# Reading a minibinder's interface with a HEPN domain, swap by swap

The surface this binder covers is mostly helical, with exposed aromatic and aliphatic side chains, scattered charges and flanking loops. It belongs to a HEPN domain-containing protein from a Candidatus Bathyarchaeota archaeon. All structures and binding outcomes here are computed rather than measured.

Target sequence: MDDGKVKKIVESLERASKHIIKASEKTVEDEDFHLSIWHGAAEAEYAAFLLSIYGQLHNFYPEIRHTSNKESSTDDYNGRLSEARSLLSKAIELLGSDSKSAYENVRSAIFILRNIENKFGKDRFIRFSAGKS

The starting binder, 63 residues long: SEETLKYFLKQAEDRLSELREMKASGNPMFANPERMAQLLKEIKNAEEAVKELKKQLKEARAQ

The predicted pose of the binder on its target:
């Protein structure tokens, strides 16, 4: 992967991380919390697209690991946000040496952020994934 | 490698379909211009990813 693509990916992941930091400074009742999570997930998703295109990934079916329990409480938002930040930082470290693991870390961070929004942002993103109305 | 490209293409196509459904849903949260602009940016990014991954898959099949 050339240096220009690495730079784009790193910049997108750093923007995602900055948005997550902003979210951790807010409460779930704050409009800016939900907007920051949404922007963070979008920047991380863009990085995942770039990795899928330019990352020269040879393995199929990346293994995406989540620490969240399937029925886990949504009470530990700052812990989940910290985990997402850690995954994005690790993905940056892995660029250039293990792009498959970088991709998996980015996908795991996206999962955390989208899951927070599905559970906390229902009033803000009313029927985002439900399809009822 | 073809299997890997198919996997990535499916991810991009599934995301694009989801985003287009959100845009078409009439969800009032997208009446906000900033949120609509973000949705359109995500659609553009997903569309570009689909286009590029289809190109790579076609090249892989032609080799």
């Amino acid at each position: 992967m050339d240096d220009g693509k690495v730079k784009k990916i790193v910049e997108s992941l750093e923007r995602a991380s900055k948005h997550i930091i902003k979210a951790s400074e807010k409460t779930v009742e704050d409009e800016d919390f939900h907007l920051s999570i949404w922007h963070g997930a979008a920047e991380a998703e863009y990085a995942a697209f770039l990795l899928s295109i330019y990352g020269q990934l040879h393995n199929f079916y990346p293994e995406i690991r989540h620490t969240s329990n399937k029925e886990s409480s949504t009470d530990d938002y700052n812990g989940r946000l910290s985990e997402a930040r850690s995954l994005l930082s690790k993905a940056i470290e892995l660029l250039g040496s293990d792009s498959k693991s970088a991709y998996e870390n980015v996908r795991s961070a996206i999962f955390i952020l989208r899951n927070i929004e599905n559970k906390f942002g229902k009033d803000r993103f009313i029927r985002f994934s439900a399809g009822k109305s | 490698s073809e299997e890997t490209l198919k996997y990535f293409l499916k991810q991009a196509e599934d995301r694009l379909s989801e985003l287009r459904e959100m845009k078409a849903s009439g969800n009032p949260m997208f009446a906000n211009p900033e949120r609509m602009a973000q949705l359109l940016k995500e659609i553009k990014n997903a569309e570009e990813a689909v286009k590029e991954l289809k190109k790579q898959l076609k090249e892989a099949r032609a080799q």

The target's Trp38, Tyr46, Phe49 and Ile53 run along the site. Leu57, Phe60 and Tyr103 lie toward one end, and Glu31, Phe125 and Phe128 toward the other. The binder covers them with two helices and a connecting loop. Each mutant is compared with the parent, the best design so far, and its swaps carry forward only if it improves on that parent.

## 1. Binder position 8

The mutant has leucine in place of Phe8, whose ring sits on the first helix against the target's Ser52, Leu57 and Tyr103. I'd call this swap a heavy loser for predicted binding. Leucine only grazes the target's Ser52, Tyr103 and Arg107, and the binder shifts. It is hydrophobic too, but probably lacks the ring's reach.

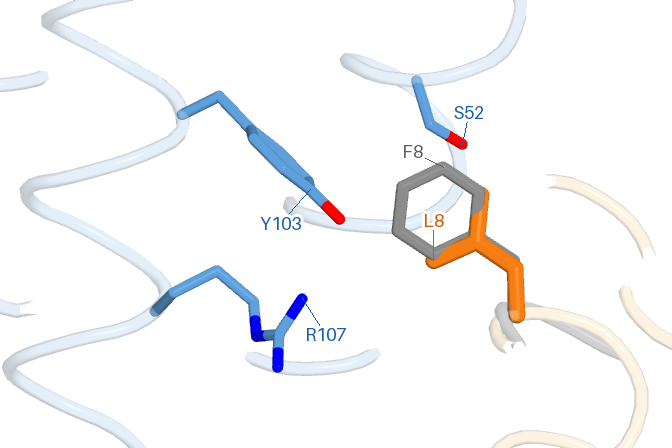
Leucine in place of Phe8 near the target's Ser52, Tyr103 and Arg107, with the old binder overlaid on the new pose; old side chains are gray, new ones orange and target residues blue. These views use one predicted model apiece and draw its polar contacts as dashes; the text follows the consensus of the predictions, so the two can differ.

## 2. Binder position 8

Next comes tryptophan in place of Phe8, facing the same Ser52, Leu57 and Tyr103 pocket on the target. Once it is introduced, the binder is predicted to become much weaker. No reliable pose emerges, though the double ring may simply be too bulky.

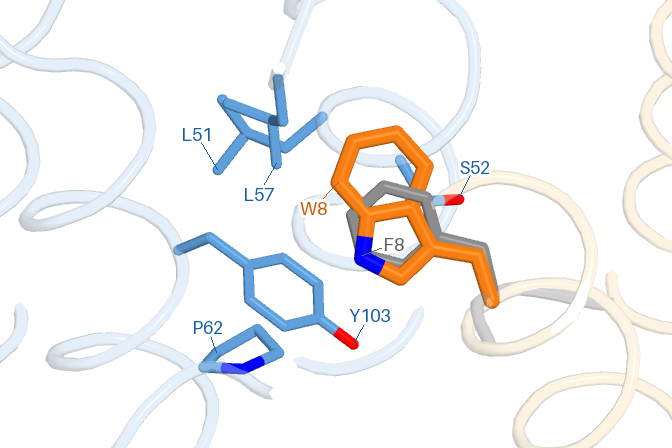
Tryptophan in place of Phe8, overlaid on the parent's pose near the target's Ser52, Leu57 and Tyr103.

## 3. Binder positions 8 and 45

This mutant has arginine in place of the pocket residue Phe8 and tyrosine in place of Asn45, a second-helix residue touching the target's Tyr46. Applied together, the swaps are predicted to be highly detrimental. The binder cannot be placed with confidence. A positive charge may sit poorly near the target's Arg107, but neither swap is tested alone.

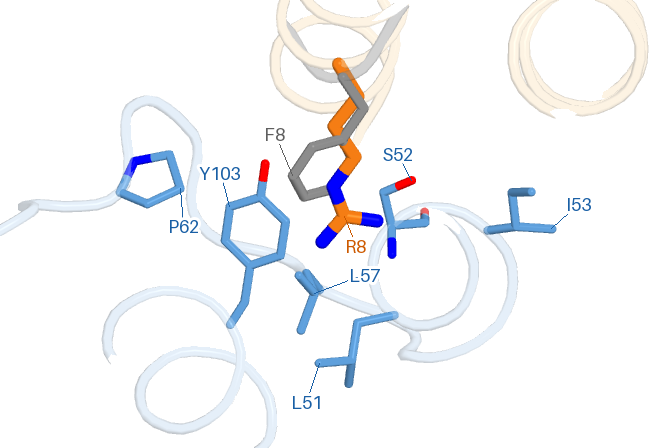
Arginine in place of Phe8, overlaid on the parent's pose near the target's Ser52, Leu57 and Tyr103.

## 4. Binder positions 22 and 45

Here we have glutamine in place of Met22, which rests on the target's Phe128 from the first helix, and leucine in place of Asn45, which meets the target's Tyr46. The thing to know about this pair is that it strengthens the predicted interaction, so the mutant becomes the parent.

The pose shifts, and Gln22 hydrogen-bonds to the target's Trp38, while Leu45 finds no consistent partner. The new bond is a plausible reason for the gain, but this comparison cannot divide the credit.

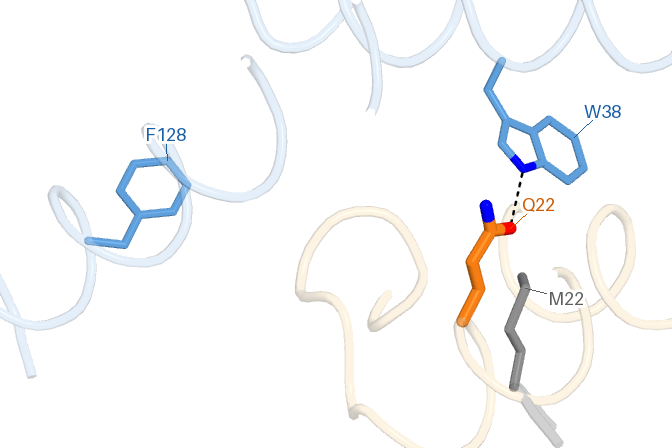
Glutamine in place of Met22, with the target's Trp38 and Phe128.

## 5. Binder position 8

Now take valine in place of Phe8, which in this parent touches the target's Phe60 as well as Ser52, Leu57 and Tyr103. Versus the parent, the mutant is probably a far weaker binder. It has no dependable pose, and short, branched valine likely leaves the pocket unfilled.

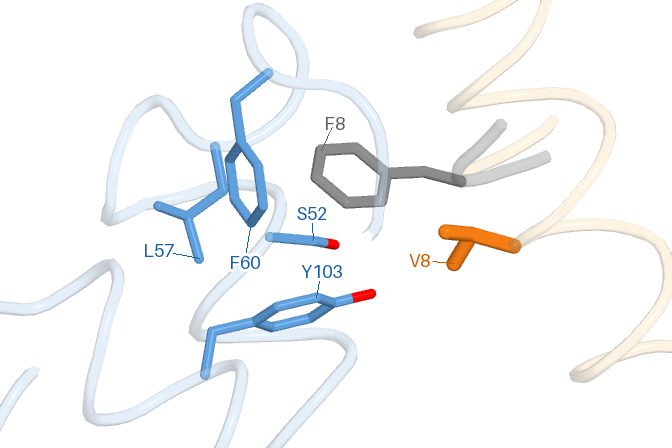
Valine in place of Phe8, with the target's Ser52, Leu57, Phe60 and Tyr103.

## 6. Binder position 30

The swap is tyrosine in place of Phe30, a loop residue lying against the target's Trp38. I'd call it a big loser for modelled binding. The ring still meets Trp38, but the binder moves: Gln22 loses its hydrogen bond, and Met29 leaves the target's His34 and Leu35. Accommodating the extra hydroxyl may be what displaces this end.

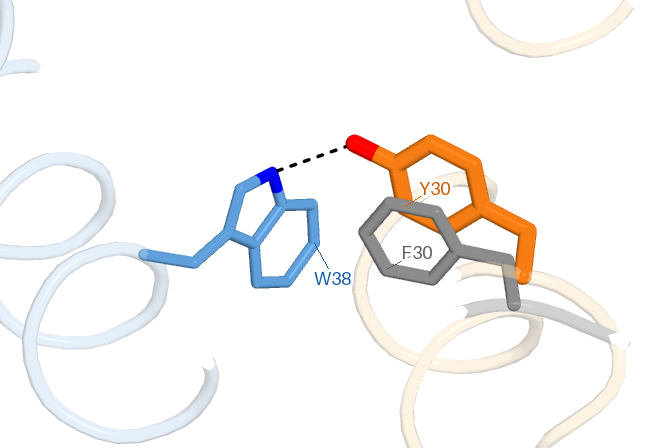
Tyrosine in place of Phe30, beside the target's Trp38.

## 7. Binder positions 15 and 22

This mutant puts tyrosine in place of Arg15, which contacts the target's Glu45 from the first helix, and methionine in place of Gln22, the hydrogen-bond partner of the target's Trp38. Once both are introduced, the binder is expected to become weaker.

Tyr15 touches the target's Glu45 and Phe49. Met22 lies against the target's Ile126 and Phe128 but gives up the hydrogen bond, and binder Arg35 loses its salt bridge to the target's Asp32. Either swap could be responsible on this evidence.

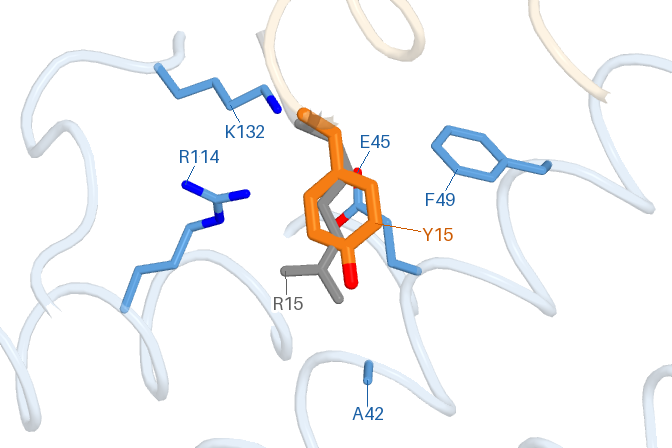
Tyrosine in place of Arg15, with the target's Ala42, Glu45, Phe49 and Arg114.

## 8. Binder positions 4 and 39

The swaps are asparagine in place of Thr4 and phenylalanine in place of Leu39. Thr4, on the first helix, touches the target's Phe60 and hydrogen-bonds to its backbone; Leu39, on the second, brushes the target's Trp38. Applied to this binder, the pair is predicted to be very detrimental.

Asn4 still touches Phe60 but bonds to the backbone of the target's Leu57 instead, and Phe39 settles against Trp38. These reasonable-looking contacts do not explain the loss.

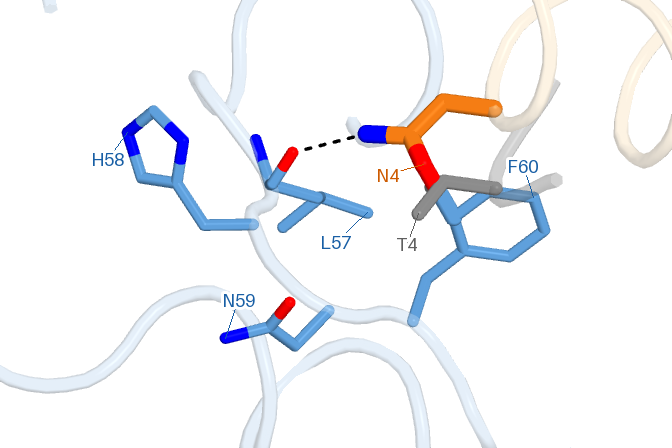
Asparagine in place of Thr4, with the target's Leu57, His58, Asn59 and Phe60.

## 9. Binder positions 1 and 7

Here threonine stands in place of Ser1, which skims the target's His58, and lysine in place of Tyr7, a first-helix ring against the target's Pro62 and Tyr103. The thing to know is that the pair greatly weakens the predicted interaction. No trustworthy pose results. Losing the ring is the likelier cause, since Ser1 touches so little, but that is an inference.

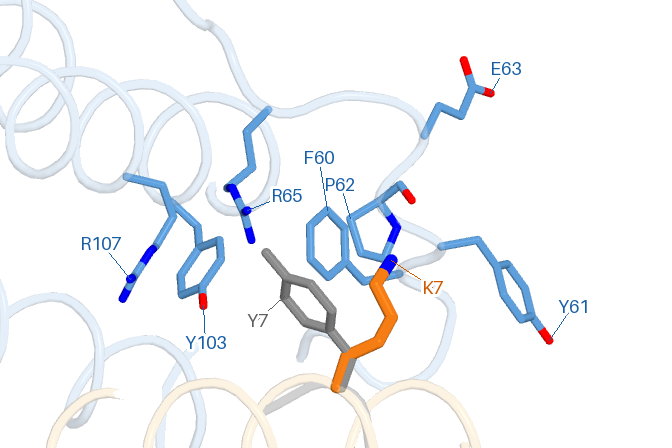
Lysine in place of Tyr7, overlaid on the parent's pose near the target's Pro62, Tyr103 and Arg107.

## 10. Binder positions 7 and 19

This mutant has histidine in place of Tyr7, the neighbour of the target's Pro62 and Tyr103, and isoleucine in place of Leu19, a first-helix residue just reaching the target's Trp38. Versus the parent, it is predicted to be much the weaker binder. Again the placement is uncertain. A smaller, more polar ring may cover this patch poorly, although Ile19 could also contribute.

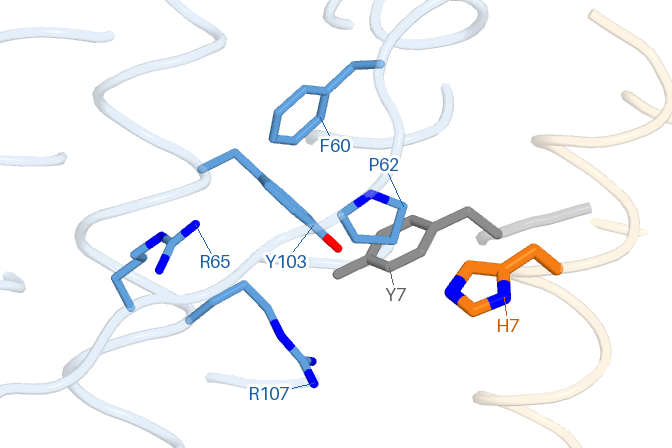
Histidine in place of Tyr7, with the target's Phe60, Pro62 and Tyr103.

## 11. Binder position 35

The swap is phenylalanine in place of Arg35. From the second helix, the arginine touches the target's Leu35 and forms salt bridges with its Glu31 and Asp32. I'd call the swap a loser for predicted binding. Phe35 rests on the target's Leu35 and Trp38, but that packing apparently does not repay the lost charge pairing.

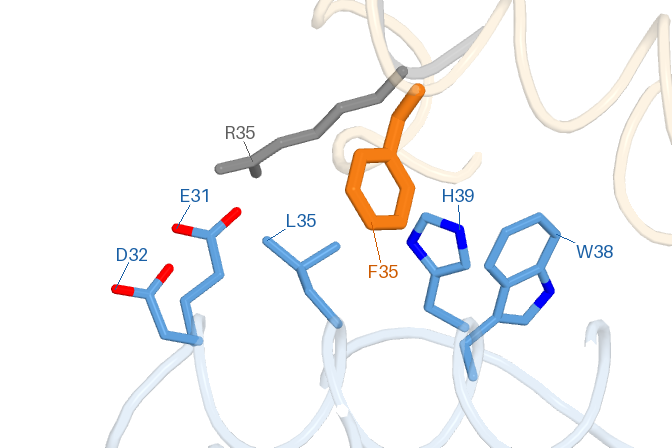
Phenylalanine in place of Arg35, with the target's Glu31, Asp32, Leu35 and Trp38.

## 12. Binder positions 22 and 35

Now glutamate in place of Gln22, which bonds to the target's Trp38, accompanies phenylalanine in place of Arg35, which pairs with the target's Glu31 and Asp32. Once both are introduced, the modelled binder becomes far weaker.

Phe35 meets the target's His34 and Leu35, while Glu22 loses the hydrogen bond and only grazes the target's Lys122. The drop exceeds that with Phe35 alone, suggesting that an acid is a poor substitute for the neutral amide.

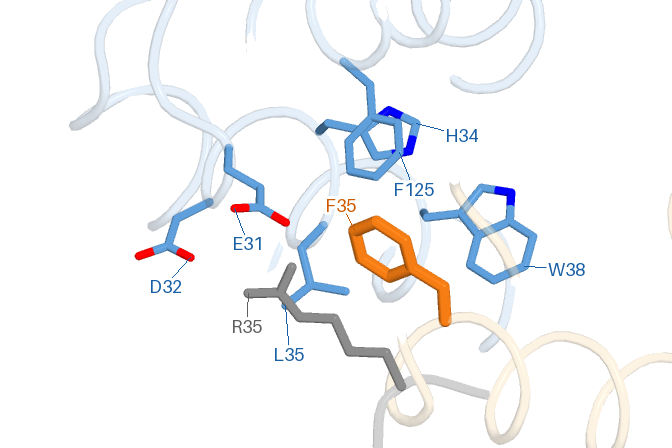
Phenylalanine in place of Arg35, with the target's Glu31, Asp32, His34 and Leu35.

## 13. Binder positions 30 and 56

This mutant has valine in place of Phe30, the loop ring on the target's Trp38, and leucine in place of Gln56, which touches the target's Ile53 from the second helix. Applied together, they are predicted to be strongly detrimental. Leu56 keeps the Ile53 contact, but Val30 hardly reaches Trp38 and the pose moves. The lost ring is a plausible cause, though it is not isolated.

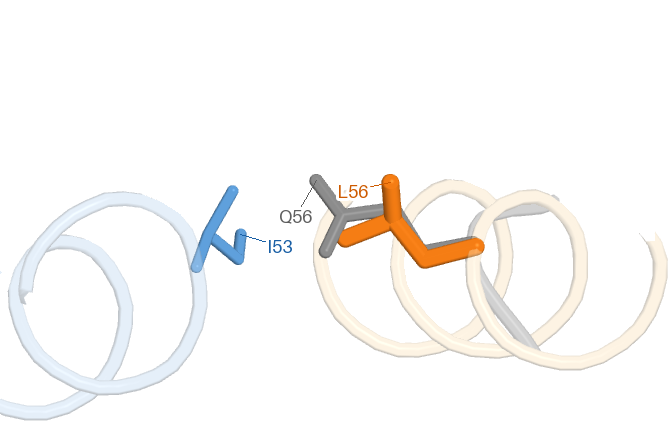
Leucine in place of Gln56, beside the target's Ile53.

## 14. Binder positions 8 and 42

The swaps are glutamate in place of Phe8, in the pocket by the target's Leu57 and Tyr103, and glutamine in place of Glu42, which touches the target's Trp38 and Ala42 from the second helix. The thing to know is that they leave the predicted interaction about where it was, so the parent stays.

Gln42 keeps both contacts. Glu8 hydrogen-bonds to the target's Tyr103 and the backbone of its Phe49, and forms a salt bridge with its Arg107. These polar partners may make up for the ring, though Gln42 could be helping too.

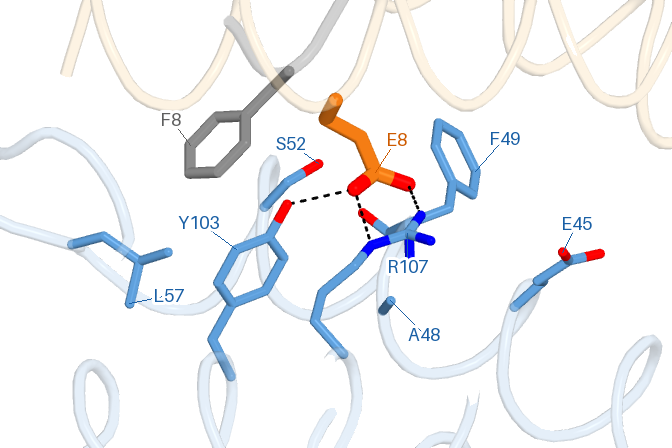
Glutamate in place of Phe8, with the target's Phe49, Ser52, Tyr103 and Arg107.

## 15. Binder position 8

Consider tyrosine in place of Phe8, against the target's Ser52, Leu57, Phe60 and Tyr103. Versus the parent, this is probably the weaker binder. Tyr8 keeps most of the packing and hydrogen-bonds to the Leu57 backbone, but loses Phe60. Making room for the hydroxyl may cost more than the bond returns.

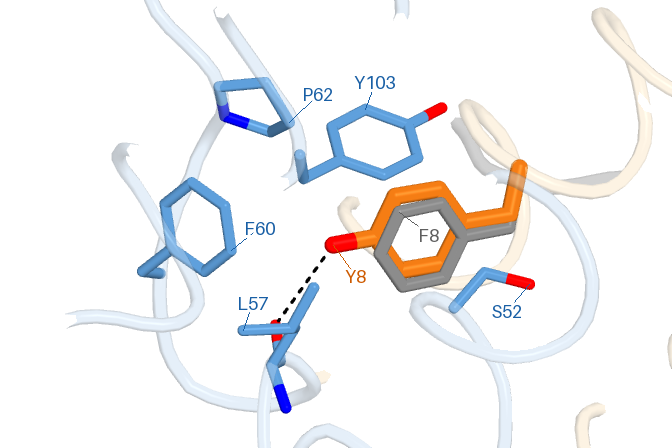
Tyrosine in place of Phe8, with the target's Ser52, Leu57, Phe60 and Tyr103.

## 16. Binder position 53

The mutant has glutamate in place of Leu53, a second-helix residue lying on the target's Phe49 and Ile53. I'd call this a severe loser for computed binding. No convincing pose is found, probably because a charge suits this hydrophobic patch poorly.

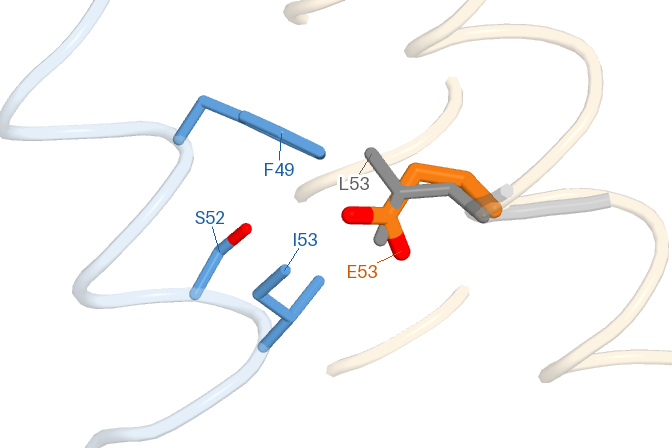
Glutamate in place of Leu53, overlaid on the parent's pose near the target's Phe49, Ser52 and Ile53.

## 17. Binder positions 35 and 49

Here we have threonine in place of Arg35, partner of the target's Glu31 and Asp32, and leucine in place of Ala49, which faces the target's Phe49 from the second helix. Once they are introduced, the binder is predicted to become much weaker.

Thr35 touches the target's Leu35 and Trp38 without any salt bridge. Leu49 reaches the target's Phe49 and Ile53, while binder Gln38 loses its hydrogen bond to the target's His39. Lost charge pairing and added bulk could both matter.

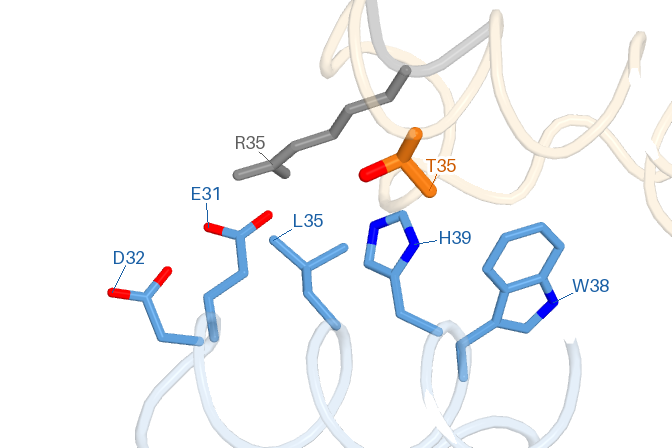
Threonine in place of Arg35, with the target's Glu31, Asp32, Leu35 and Trp38.

## 18. Binder position 15

This time tyrosine in place of Arg15, which touches the target's Glu45, comes alone. Applied to this binder, it is predicted to be beneficial, and the mutant becomes the parent.

Tyr15 keeps Glu45 and adds the target's Phe49, while binder Gln11 and Ala12 gain the target's Arg107 and Phe49, respectively. The ring probably packs better, and it removes a positive charge near the target's Arg114. Mutant 7 differs from this one only by having Met22, so its loss points to giving up Gln22.

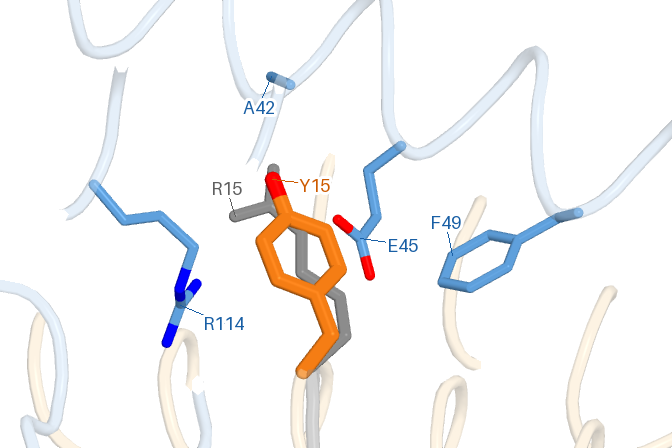
Tyrosine in place of Arg15, with the target's Ala42, Glu45, Phe49 and Arg114.

## 19. Binder position 8

The new parent receives valine in place of Phe8, which still meets the target's Ser52, Leu57, Phe60 and Tyr103. The thing to know is that the swap sharply weakens the predicted interaction. There is no reliable pose, so Tyr15 apparently cannot compensate for so short a side chain here.

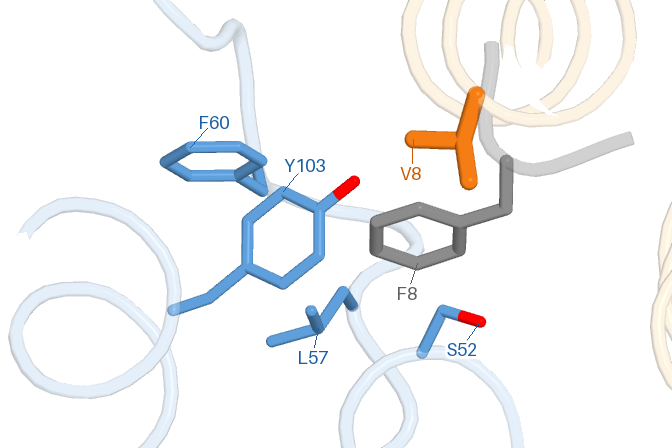
Valine in place of Phe8, shown with the target's Ser52, Leu57, Phe60 and Tyr103.

## The best design and what the target wants

The best design overall is mutant 18: SEETLKYFLKQAEDYLSELREQKASGNPMFANPERMAQLLKEIKLAEEAVKELKKQLKEARAQ

It carries tyrosine in place of Arg15, glutamine in place of Met22 and leucine in place of Asn45. Its predicted binding is far better than the starting binder's, and its interface is modelled with confidence. Leu45 now touches the target's Tyr46, though its own contribution is never isolated.

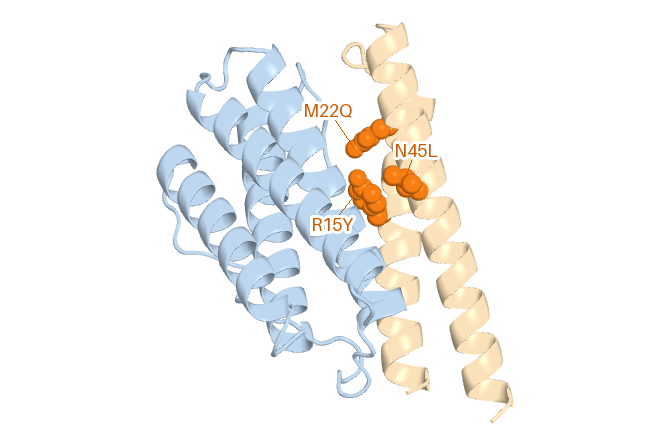
The whole final complex, with the target pale blue, the binder pale orange and side chains that differ from the start as orange spheres.

On the binder's first helix, the predictions favor phenylalanine at position 8, in the pocket formed by the target's Ser52, Leu57, Phe60 and Tyr103. Leucine, valine and tryptophan fare much worse there, and tyrosine plainly worse. Only glutamate, tested alongside Gln42, holds level, apparently by finding polar partners. The predictions also favor tyrosine at 15, against the target's Glu45 and Phe49, and glutamine at 22, bonded to its Trp38, over methionine or glutamate. Keeping Thr4 and Tyr7 looks prudent, though that evidence comes from paired swaps.

In the binder's loop and second helix, the predictions favor phenylalanine at 30 against the target's Trp38, arginine at 35 beside its acidic Glu31 and Asp32, and hydrophobic leucine at 53 by its Ile53. They argue against adding a hydroxyl to the binder's Phe8 or Phe30, trading away Arg35's salt bridges for packing, or putting an acid in place of Leu53.